The target was an SgcJ/EcaC family oxidoreductase, possibly a single domain of the full protein.

Target sequence: MSDASTQIEKLYRELLDFWNRQDVKGMASLFAMDGSIVGFDGSLMNGKIQMESEIGQIFAHHRTASYVGIIREIRLLRKDVALLRAVAGMVQKGENGKNRCI

Starting antibody Fv: VH: EVQLEESGPELVKPGASVKISCKASGYSITDYAINWLRQKPGQGLEWIGWVNPRNSDYNEKFKDKATLTADTSSSIVYMHLSSLTSDDNAVYFCTRGDLRTMDHYWGEGTLLTVSS VL: DILMTQTPLSLPVSLGDQASISCRSSQSLLSYSGNTYLEWYLQKPGQSPTLLIYKVSNRASGVPDRFSGSGSGTDFTLKISRVEAEDLGVYYCFQLTQIPTTFGAGTKLEVK

Here is the predicted structure of the unmutated complex.
């Protein structure tokens, strides 16, 4: 695995870790000012500032799942651009405190 | 049933600190954040921040005033308020909401009086 | 921060009258999910606020149908079709679309 691929994998693992620790500022720090998140239904968080504010309300007012991820591909498109594809599954803590996959 | 039980009224002197508690029952505090609000006499509400055992976040206005912590073993969350002045006179509420199910739970409020 | 402007601040009514309260936000309350997290609360003296309306127009459990919410974007209204004595108190609008959560200054509904 190339040095660039290792750095991209680390970035993805940091993203999951920040979400799982509910660290809104840490999560937002991984995005450019014009970065975005597109949901499975096509919904869009557009821009770092809006993303931070709306994810903050999710953590304040939602039961949120933890994620585990399996990286399927890391492809270097340019010297300074890469594509990462992963499958992520939700892990949700059960009522008795035990984790279960949904 | 979900209940939020706040600690009793506090009377403190200017410059002091206080620790207000919110005991949660009927659910695990690892599952939902507790939010803290304040309401000054005859005024509206202000959001202070949220906390659970994993993390916390604050309104920038309160970042140097409030520290929020959670103790999973006792099911109690705490709000520590420092450097108190008469501007901090308020009722302080803990709340738990869920925007998906729209359940909302409120503590009864803790009256804080800062007086010389 | 989203500023919430509530009008009027005081609303004297006769029992049986219709009441209407306005809440305006400094920016759209439409979230990424397509929901608008605008809520209305009633606070009676010495009590915690009680949820009346969530997501603009949905009545919370146990709230009478004389309460209705409407609006979109930045302009929202709470209406009470026939005011009863139990409806007296201070009404607040809340936005939960963005951190920090912000609130209107309140509208005191009182008997003329």
């Amino acid at each position: 695995m190339s040095d660039a691929s290792t750095q991209i994998e680390k970035l993805y693992r940091e993203l999951l870790d920040f979400w799982n620790r509910q660290d809104v500022k840490g999560m937002a720090s991984l995005f450019a000012m014009d970065g975005s998140i597109v949901g499975f239904d096509g919904s869009l968080m557009n821009g770092k500032i809006q993303m931070e504010s709306e994810i903050g309300q999710i953590f304040a007012h939602h039961r949120t799942a933890s994620y585990v991820g399996i990286i399927r591909e890391i492809r270097l498109l340019r010297k300074d651009v890469a594509l990462l594809r992963a499958v992520a599954g939700m892990v949700q803590k059960g009522e008795n405190g035990k984790n279960r996959c949904i | 049933e979900v209940q939020l039980e706040e600690s009793g009224p506090e009377l403190v002197k200017p410059g002091a600190s206080v620790k207000i508690s919110c005991k949660a029952s009927g659910y695990s505090i690892t599952d939902y954040a507790i939010n803290w609000l304040r309401q000054k006499p005859g005024q509206g509400l202000e959001w202070i921040g949220w906390v659970n055992p994993r993390n916390s976040d604050y309104n920038e206005k309160f970042k140097d005033k409030a520290t929020l912590t959670a103790d999973t073993s006792s099911s109690i969350v705490y709000m520590h308020l420092s450097s108190l002045t008469s501007d901090d006179n308020a009722v302080y509420f803990c709340t738990r909401g869920d925007l998906r199910t729209m359940d909302h739970y409120w503590g009864e409020g803790t009256l804080l009086t800062v007086s010389s | 921060d989203i500023l919430m402007t509530q009008t009027p601040l005081s609303l004297p009514v006769s029992l049986g009258d219709q009441a209407s309260i306005s809440c305006r936000s400094s920016q759209s309350l439409l979230s990424y999910s397509g929901n608008t997290y605008l809520e209305w609360y009633l606070q009676k003296p010495g009590q915690s606020p009680t949820l009346l309306i969530y997501k603009v127009s949905n009545r919370a459990s146990g709230v009478p149908d004389r309460f209705s919410g409407s609006g979109s974007g930045t302009d929202f209204t709470l209406k009470i079709s026939r005011v009863e004595a139990e409806d007296l108190g201070v009404y607040y609008c809340f936005q939960l679309t963005q951190i920090p959560t912000t609130f209107g200054a309140g509208t005191k509904l009182e008997v003329k």

The site centered on a helical stretch from Q50 to H61 and the following loop, H62 to T64. It was flanked by N20 to V24 and by the strand from S43 to M45.

Binder residues carry H: for the heavy chain or L: for the light chain, target residues have no prefix, and numbering runs sequentially along each chain. Each variant was built on and compared with the template, the best design up to that point. All structures and binding outcomes here are predictions, with no experimental affinity data behind them.

## Variant 1: H:L99I

Predicted binding after H:L99I was much weaker. In CDR-H3, the leucine had packed against H61 and shared a backbone-to-backbone hydrogen bond with it. The isoleucine variant could not be placed reliably on the target. Branching so near the main chain may have crowded that bond.

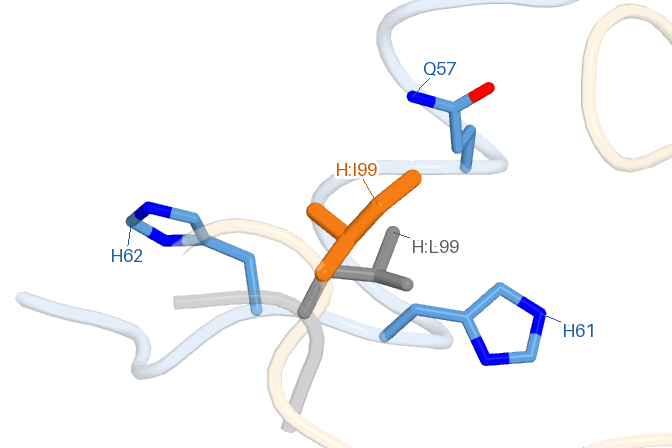
H:L99I near Q57, H61 and H62, with the old side chain gray, the new one orange and target residues blue. Only one of the repeated predictions is pictured each time, with dashes for its possible hydrogen bonds; the discussion ignores those that don't recur across predictions.

## Variant 2: H:L99S

H:L99S left the binder's modelled hold on the target tighter. Serine kept the backbone bond to H61 and added hydrogen bonds to Q57 and H62, suggesting that a small hydroxyl suited these polar neighbors. L:Y37 also came to rest against Q57 and L:T101 bonded to H61, although CDR-L3 lost some contact with S53 and Q57. This became the template.

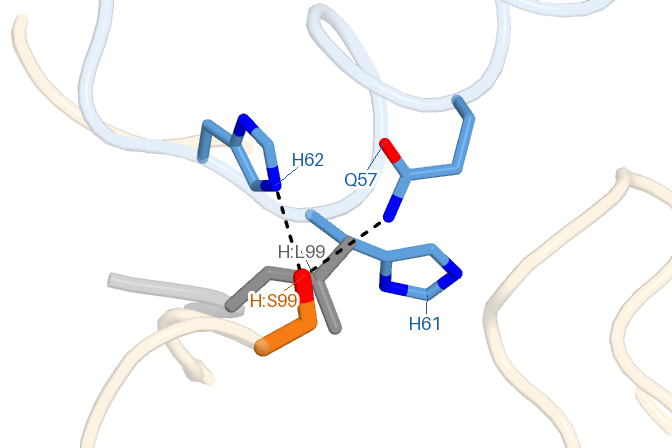
H:L99S beside Q57, H61 and H62.

## Variant 3: L:Y37S

L:Y37S sharply lowered predicted affinity. The CDR-L1 tyrosine had lain against Q57, and without it no dependable complex emerged. Serine retained a hydroxyl but probably lacked the reach and surface of the ring.

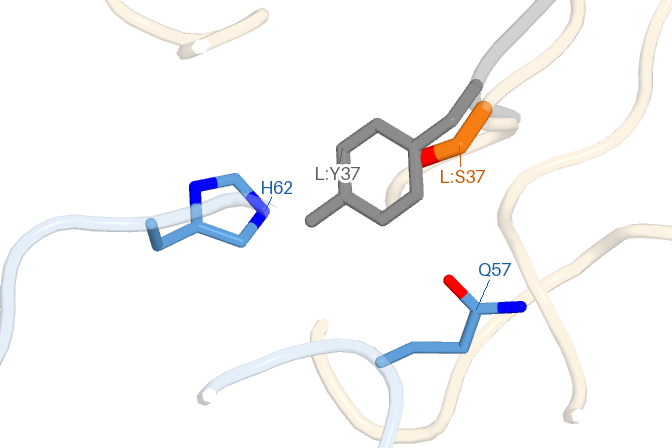
L:Y37S with Q57 and H62.

## Variant 4: H:N52Y, H:G97N

With H:N52Y and H:G97N applied, binding was predicted to be enhanced. In CDR-H2, the asparagine's hydrogen bond to Q22 gave way to a tyrosine that packed against Q22 and F59 and bonded to T64 and the F59 backbone. In CDR-H3, H:N97 hydrogen-bonded to H61, which glycine had only grazed. H:R54 moved from Q22 to the like-charged R21. Either replacement could have supplied the gain, and both entered the template.

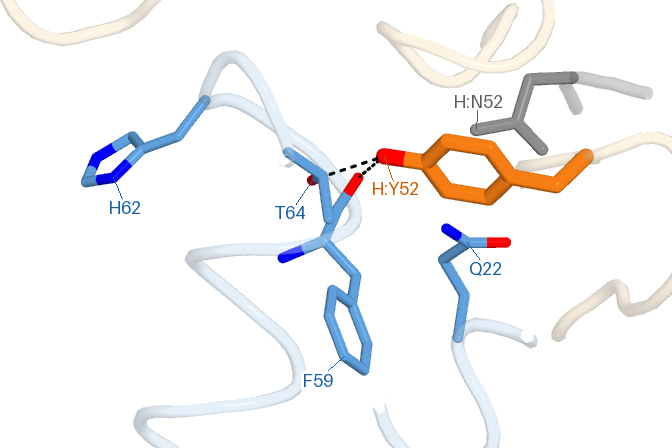
H:N52Y among Q22, F59, H62 and T64.

## Variant 5: H:N35Y, H:R100V

The computed effect of H:N35Y with H:R100V was strongly unfavorable for binding. H:N35 had bonded to the A60 backbone and H:R100 had leaned on H62. The variant found no credible binding position, perhaps because tyrosine was too bulky or valine too short.

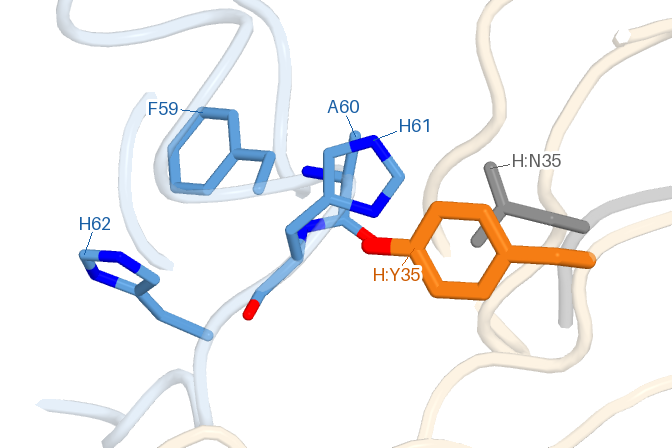
H:N35Y overlaid on the template's pose, with F59, A60, H61 and H62.

## Variant 6: H:D31Y, L:S31L, L:Y37K

Binding after H:D31Y, L:S31L and L:Y37K was predicted to be far weaker, and the complex was uncertain. H:D31 had formed a salt bridge with R63, which neutral tyrosine could not reproduce. L:Y37 had packed on Q57 and bonded to H62, while L:S31 had only brushed E54. Losing the charge or the ring seemed the likeliest cause.

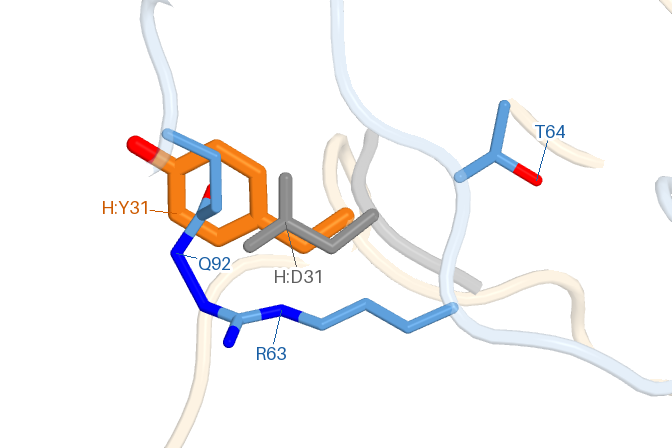
H:D31Y overlaid on the template's pose, with R63, T64 and Q92.

## Variant 7: H:Y32L, H:D98K, L:L96V

H:Y32L, H:D98K and L:L96V left the predicted hold much looser, with no trustworthy placement. H:Y32 had rested on H62 and R63, and L:L96 on H61, so both smaller side chains may have lost packing. H:D98 had sat at the edge of H61, H62 and R63, where lysine might have been repelled by the arginine.

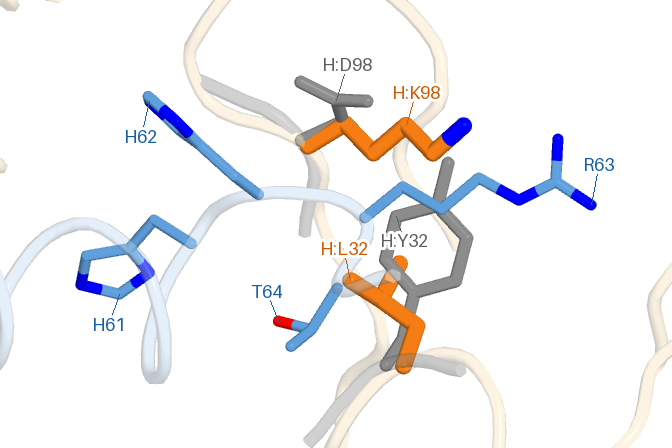
H:Y32L and H:D98K overlaid on the template's pose, with H61, H62, R63 and T64.

## Variant 8: H:N35V, L:S33H

H:N35V and L:S33H greatly lowered modelled affinity. Valine could not make the asparagine's hydrogen bond to the A60 backbone and hardly reached that residue. L:H33 bonded to D41, where serine had only skimmed S43. Bonds from H:S99 to Q57 and from L:T101 to H61 also disappeared, so the peripheral gain apparently did not offset the central losses.

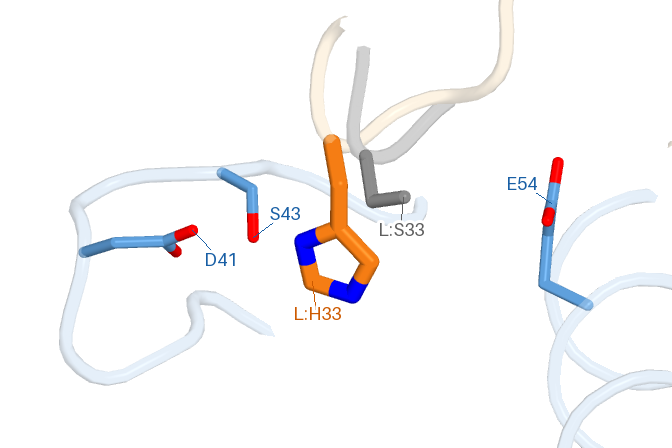
L:S33H with D41, S43 and E54.

## Variant 9: H:Y52P, L:Y37L

With H:Y52P and L:Y37L applied, expected binding was severely reduced and no convincing complex formed. The replacements removed one ring from Q22 and F59 and another from Q57, along with hydroxyls able to hydrogen-bond. Proline may also have distorted CDR-H2.

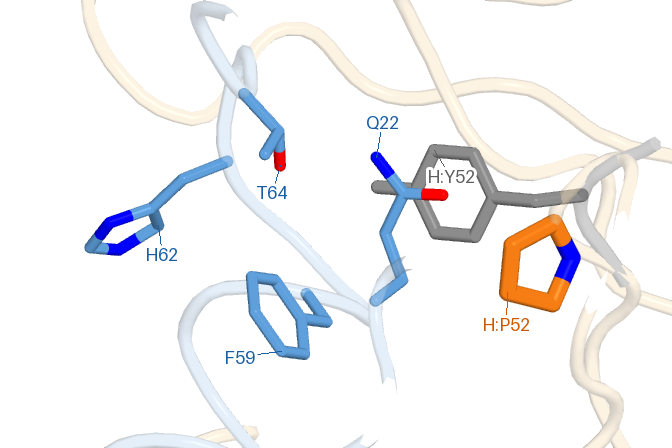
H:Y52P overlaid on the template's pose, with Q22, F59, H62 and T64.

## Variant 10: H:N55K, L:Y32Q

H:N55K with L:Y32Q was highly unfavorable for predicted binding and left the arrangement unresolved. H:N55 had packed on Q22 and bonded to its backbone, and L:Y32 had covered Q50 and E54. Lysine may have fitted poorly so near H:R54 and R21, but neither replacement was tested alone.

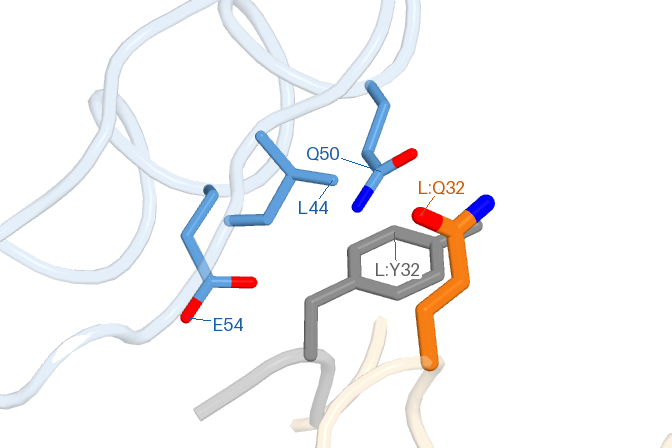
L:Y32Q overlaid on the template's pose, with L44, Q50 and E54.

## Variant 11: H:Y32F, H:Y52F, L:Y37I

Modelled binding after H:Y32F, H:Y52F and L:Y37I was far weaker, without a reliable complex. Both phenylalanines kept their rings, but H:F52 lacked the hydroxyl for bonding to T64 and the F59 backbone. Isoleucine removed the ring against Q57, which could by itself have accounted for the decline.

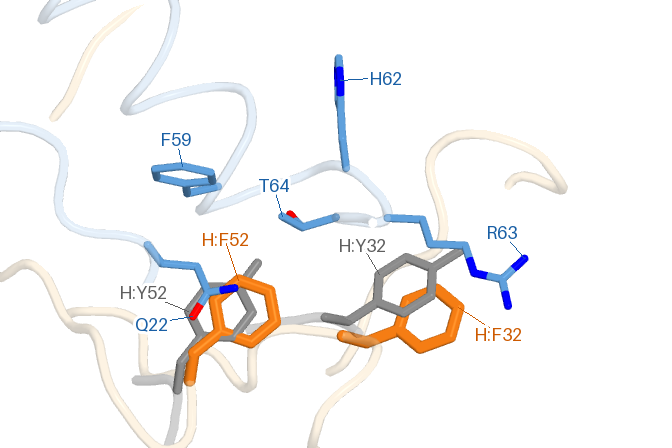
H:Y52F and H:Y32F overlaid on the template's pose, with Q22, F59, H62, R63 and T64.

## Variant 12: H:H104R

H:H104R left the computed hold far looser, and the binder's position became uncertain. This CDR-H3 histidine had made no consistent target contact, so the contacts did not explain the result. An indirect change in loop shape was possible.

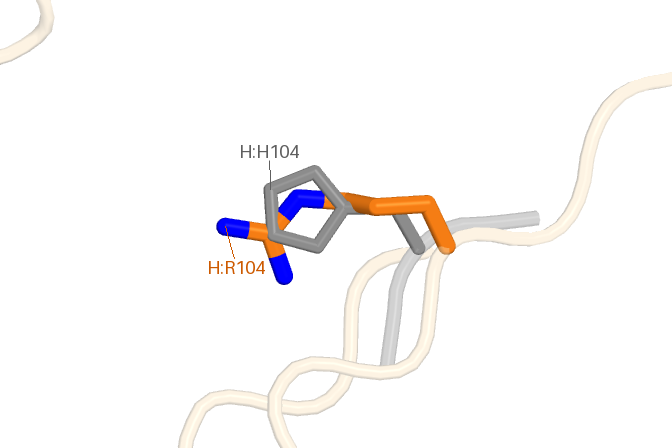
H:H104R overlaid on the template's pose, with no target residue near enough to draw.

## Variant 13: H:N35D, H:Y52N, H:S99N

H:N35D, H:Y52N and H:S99N lowered predicted affinity steeply. H:D35 bonded to H61 instead of the A60 backbone, probably because a charged carboxylate cannot donate to a carbonyl. H:N52 scarcely reached F59, and H:N99 kept the backbone pairing with H61 but lost the bonds to Q57 and H62. The binder shifted, bringing H:W50 onto G56 and Q57 while breaking the salt bridge from H:D31 to R63.

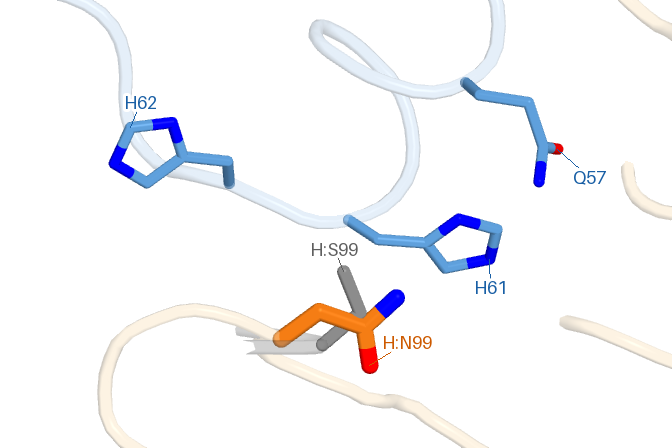
H:S99N beside Q57, H61 and H62.

## Variant 14: H:S28D

With H:S28D applied, predicted binding was roughly maintained. The CDR-H1 serine had made no lasting contact, whereas aspartate formed a salt bridge with K93, as did H:D31. Such pairs at the rim may barely repay the cost of shedding water. The replacement was not kept.

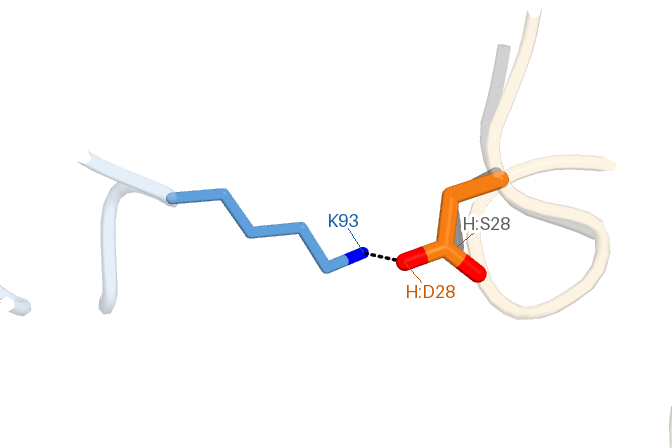
H:S28D next to K93.

## Variant 15: L:Y32S, L:Q98H, L:I99M

Together, L:Y32S, L:Q98H and L:I99M were favorable for computed binding. L:S32 traded the tyrosine's packing on Q50 and E54 for a hydrogen bond to E54. In CDR-L3, the flexible L:M99 lay against Q57 and A60, where isoleucine had met G56, and L:H98 stayed marginal near S53. H:D98 took over from H:S99 in bonding to H62. No single replacement could be credited, and all three joined the template.

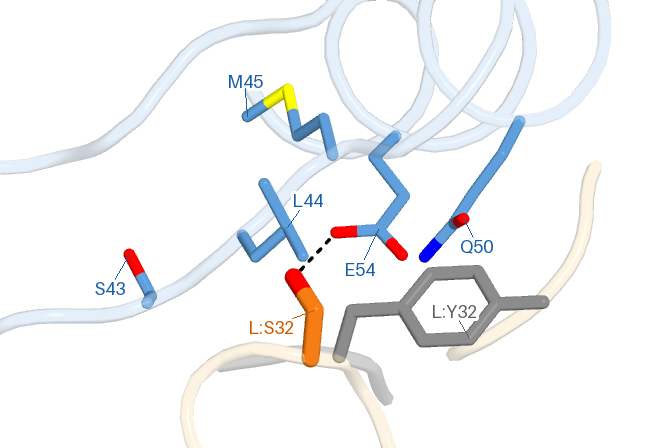
L:Y32S with S43, L44, M45, Q50 and E54.

## Variant 16: H:Y32E, L:L96Y

Binding after H:Y32E and L:L96Y was expected to be weaker. Glutamate preserved the packing on H62 and R63 and added a bond to the R63 backbone, while L:Y96 reproduced the leucine's contacts with Q57 and H61. The cost seemed to arise nearby: H:N55, H:N97 and H:D98 lost their bonds to Q22, H61 and H62 respectively, and H:R100 approached the like-charged R63.

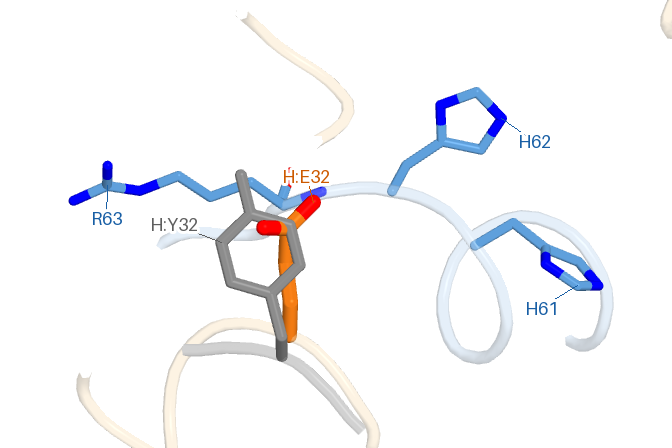
H:Y32E beside H61, H62 and R63.

## Variant 17: H:T30S, H:D31N, L:S33R

H:T30S, H:D31N and L:S33R left the predicted hold about as it was. H:S30 stayed peripheral near Q22 and T64, and H:N31 kept the backbone bond to T64 but gave up the salt bridge with R63. L:R33 packed on S43, and H:S99 replaced H:D98 in bonding to H62. The salt bridge was evidently dispensable in this combination, perhaps through compensation. The template was unchanged.

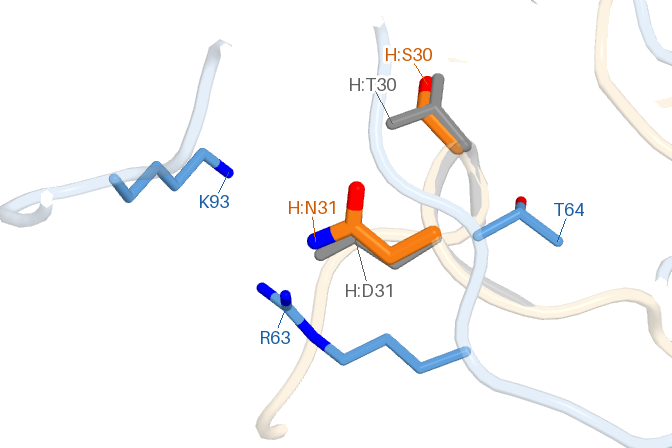
H:D31N and H:T30S with R63, T64 and K93.

## What the predictions favored

The best design was variant 15, carrying H:N52Y, H:G97N, H:L99S, L:Y32S, L:Q98H and L:I99M. It was predicted to bind far better than the starting Fv, with moderate confidence in its interface.

Final sequence: VH: EVQLEESGPELVKPGASVKISCKASGYSITDYAINWLRQKPGQGLEWIGWVYPRNSDYNEKFKDKATLTADTSSSIVYMHLSSLTSDDNAVYFCTRNDSRTMDHYWGEGTLLTVSS VL: DILMTQTPLSLPVSLGDQASISCRSSQSLLSSSGNTYLEWYLQKPGQSPTLLIYKVSNRASGVPDRFSGSGSGTDFTLKISRVEAEDLGVYYCFQLTHMPTTFGAGTKLEVK

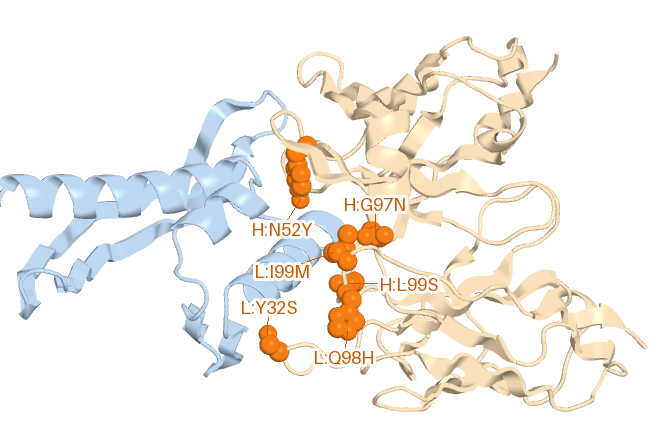
The final complex, with the target pale blue, the binder pale orange and side chains that differ from the start as orange spheres.

The predictions favored a close polar fit around Q57, A60, H61 and H62. The clearest single-position evidence supported a small hydroxyl at H:99 and tyrosine at L:37. Combined replacements pointed, less certainly, to asparagine at H:35 for the A60 backbone, asparagine at H:97 for H61, and tyrosine at H:52 against Q22 and F59.

Around that core, the favored design kept H:Y32 on H62 and R63, H:N55 on Q22 and L:L96 on H61, with serine at L:32 facing E54 and methionine at L:99 over Q57 and A60. Changes to avoid were isoleucine at H:99, loss of the L:37 ring, arginine at H:104 and combinations that disturbed the central hydrogen bonds. Added salt bridges to K93 brought no clear predicted benefit.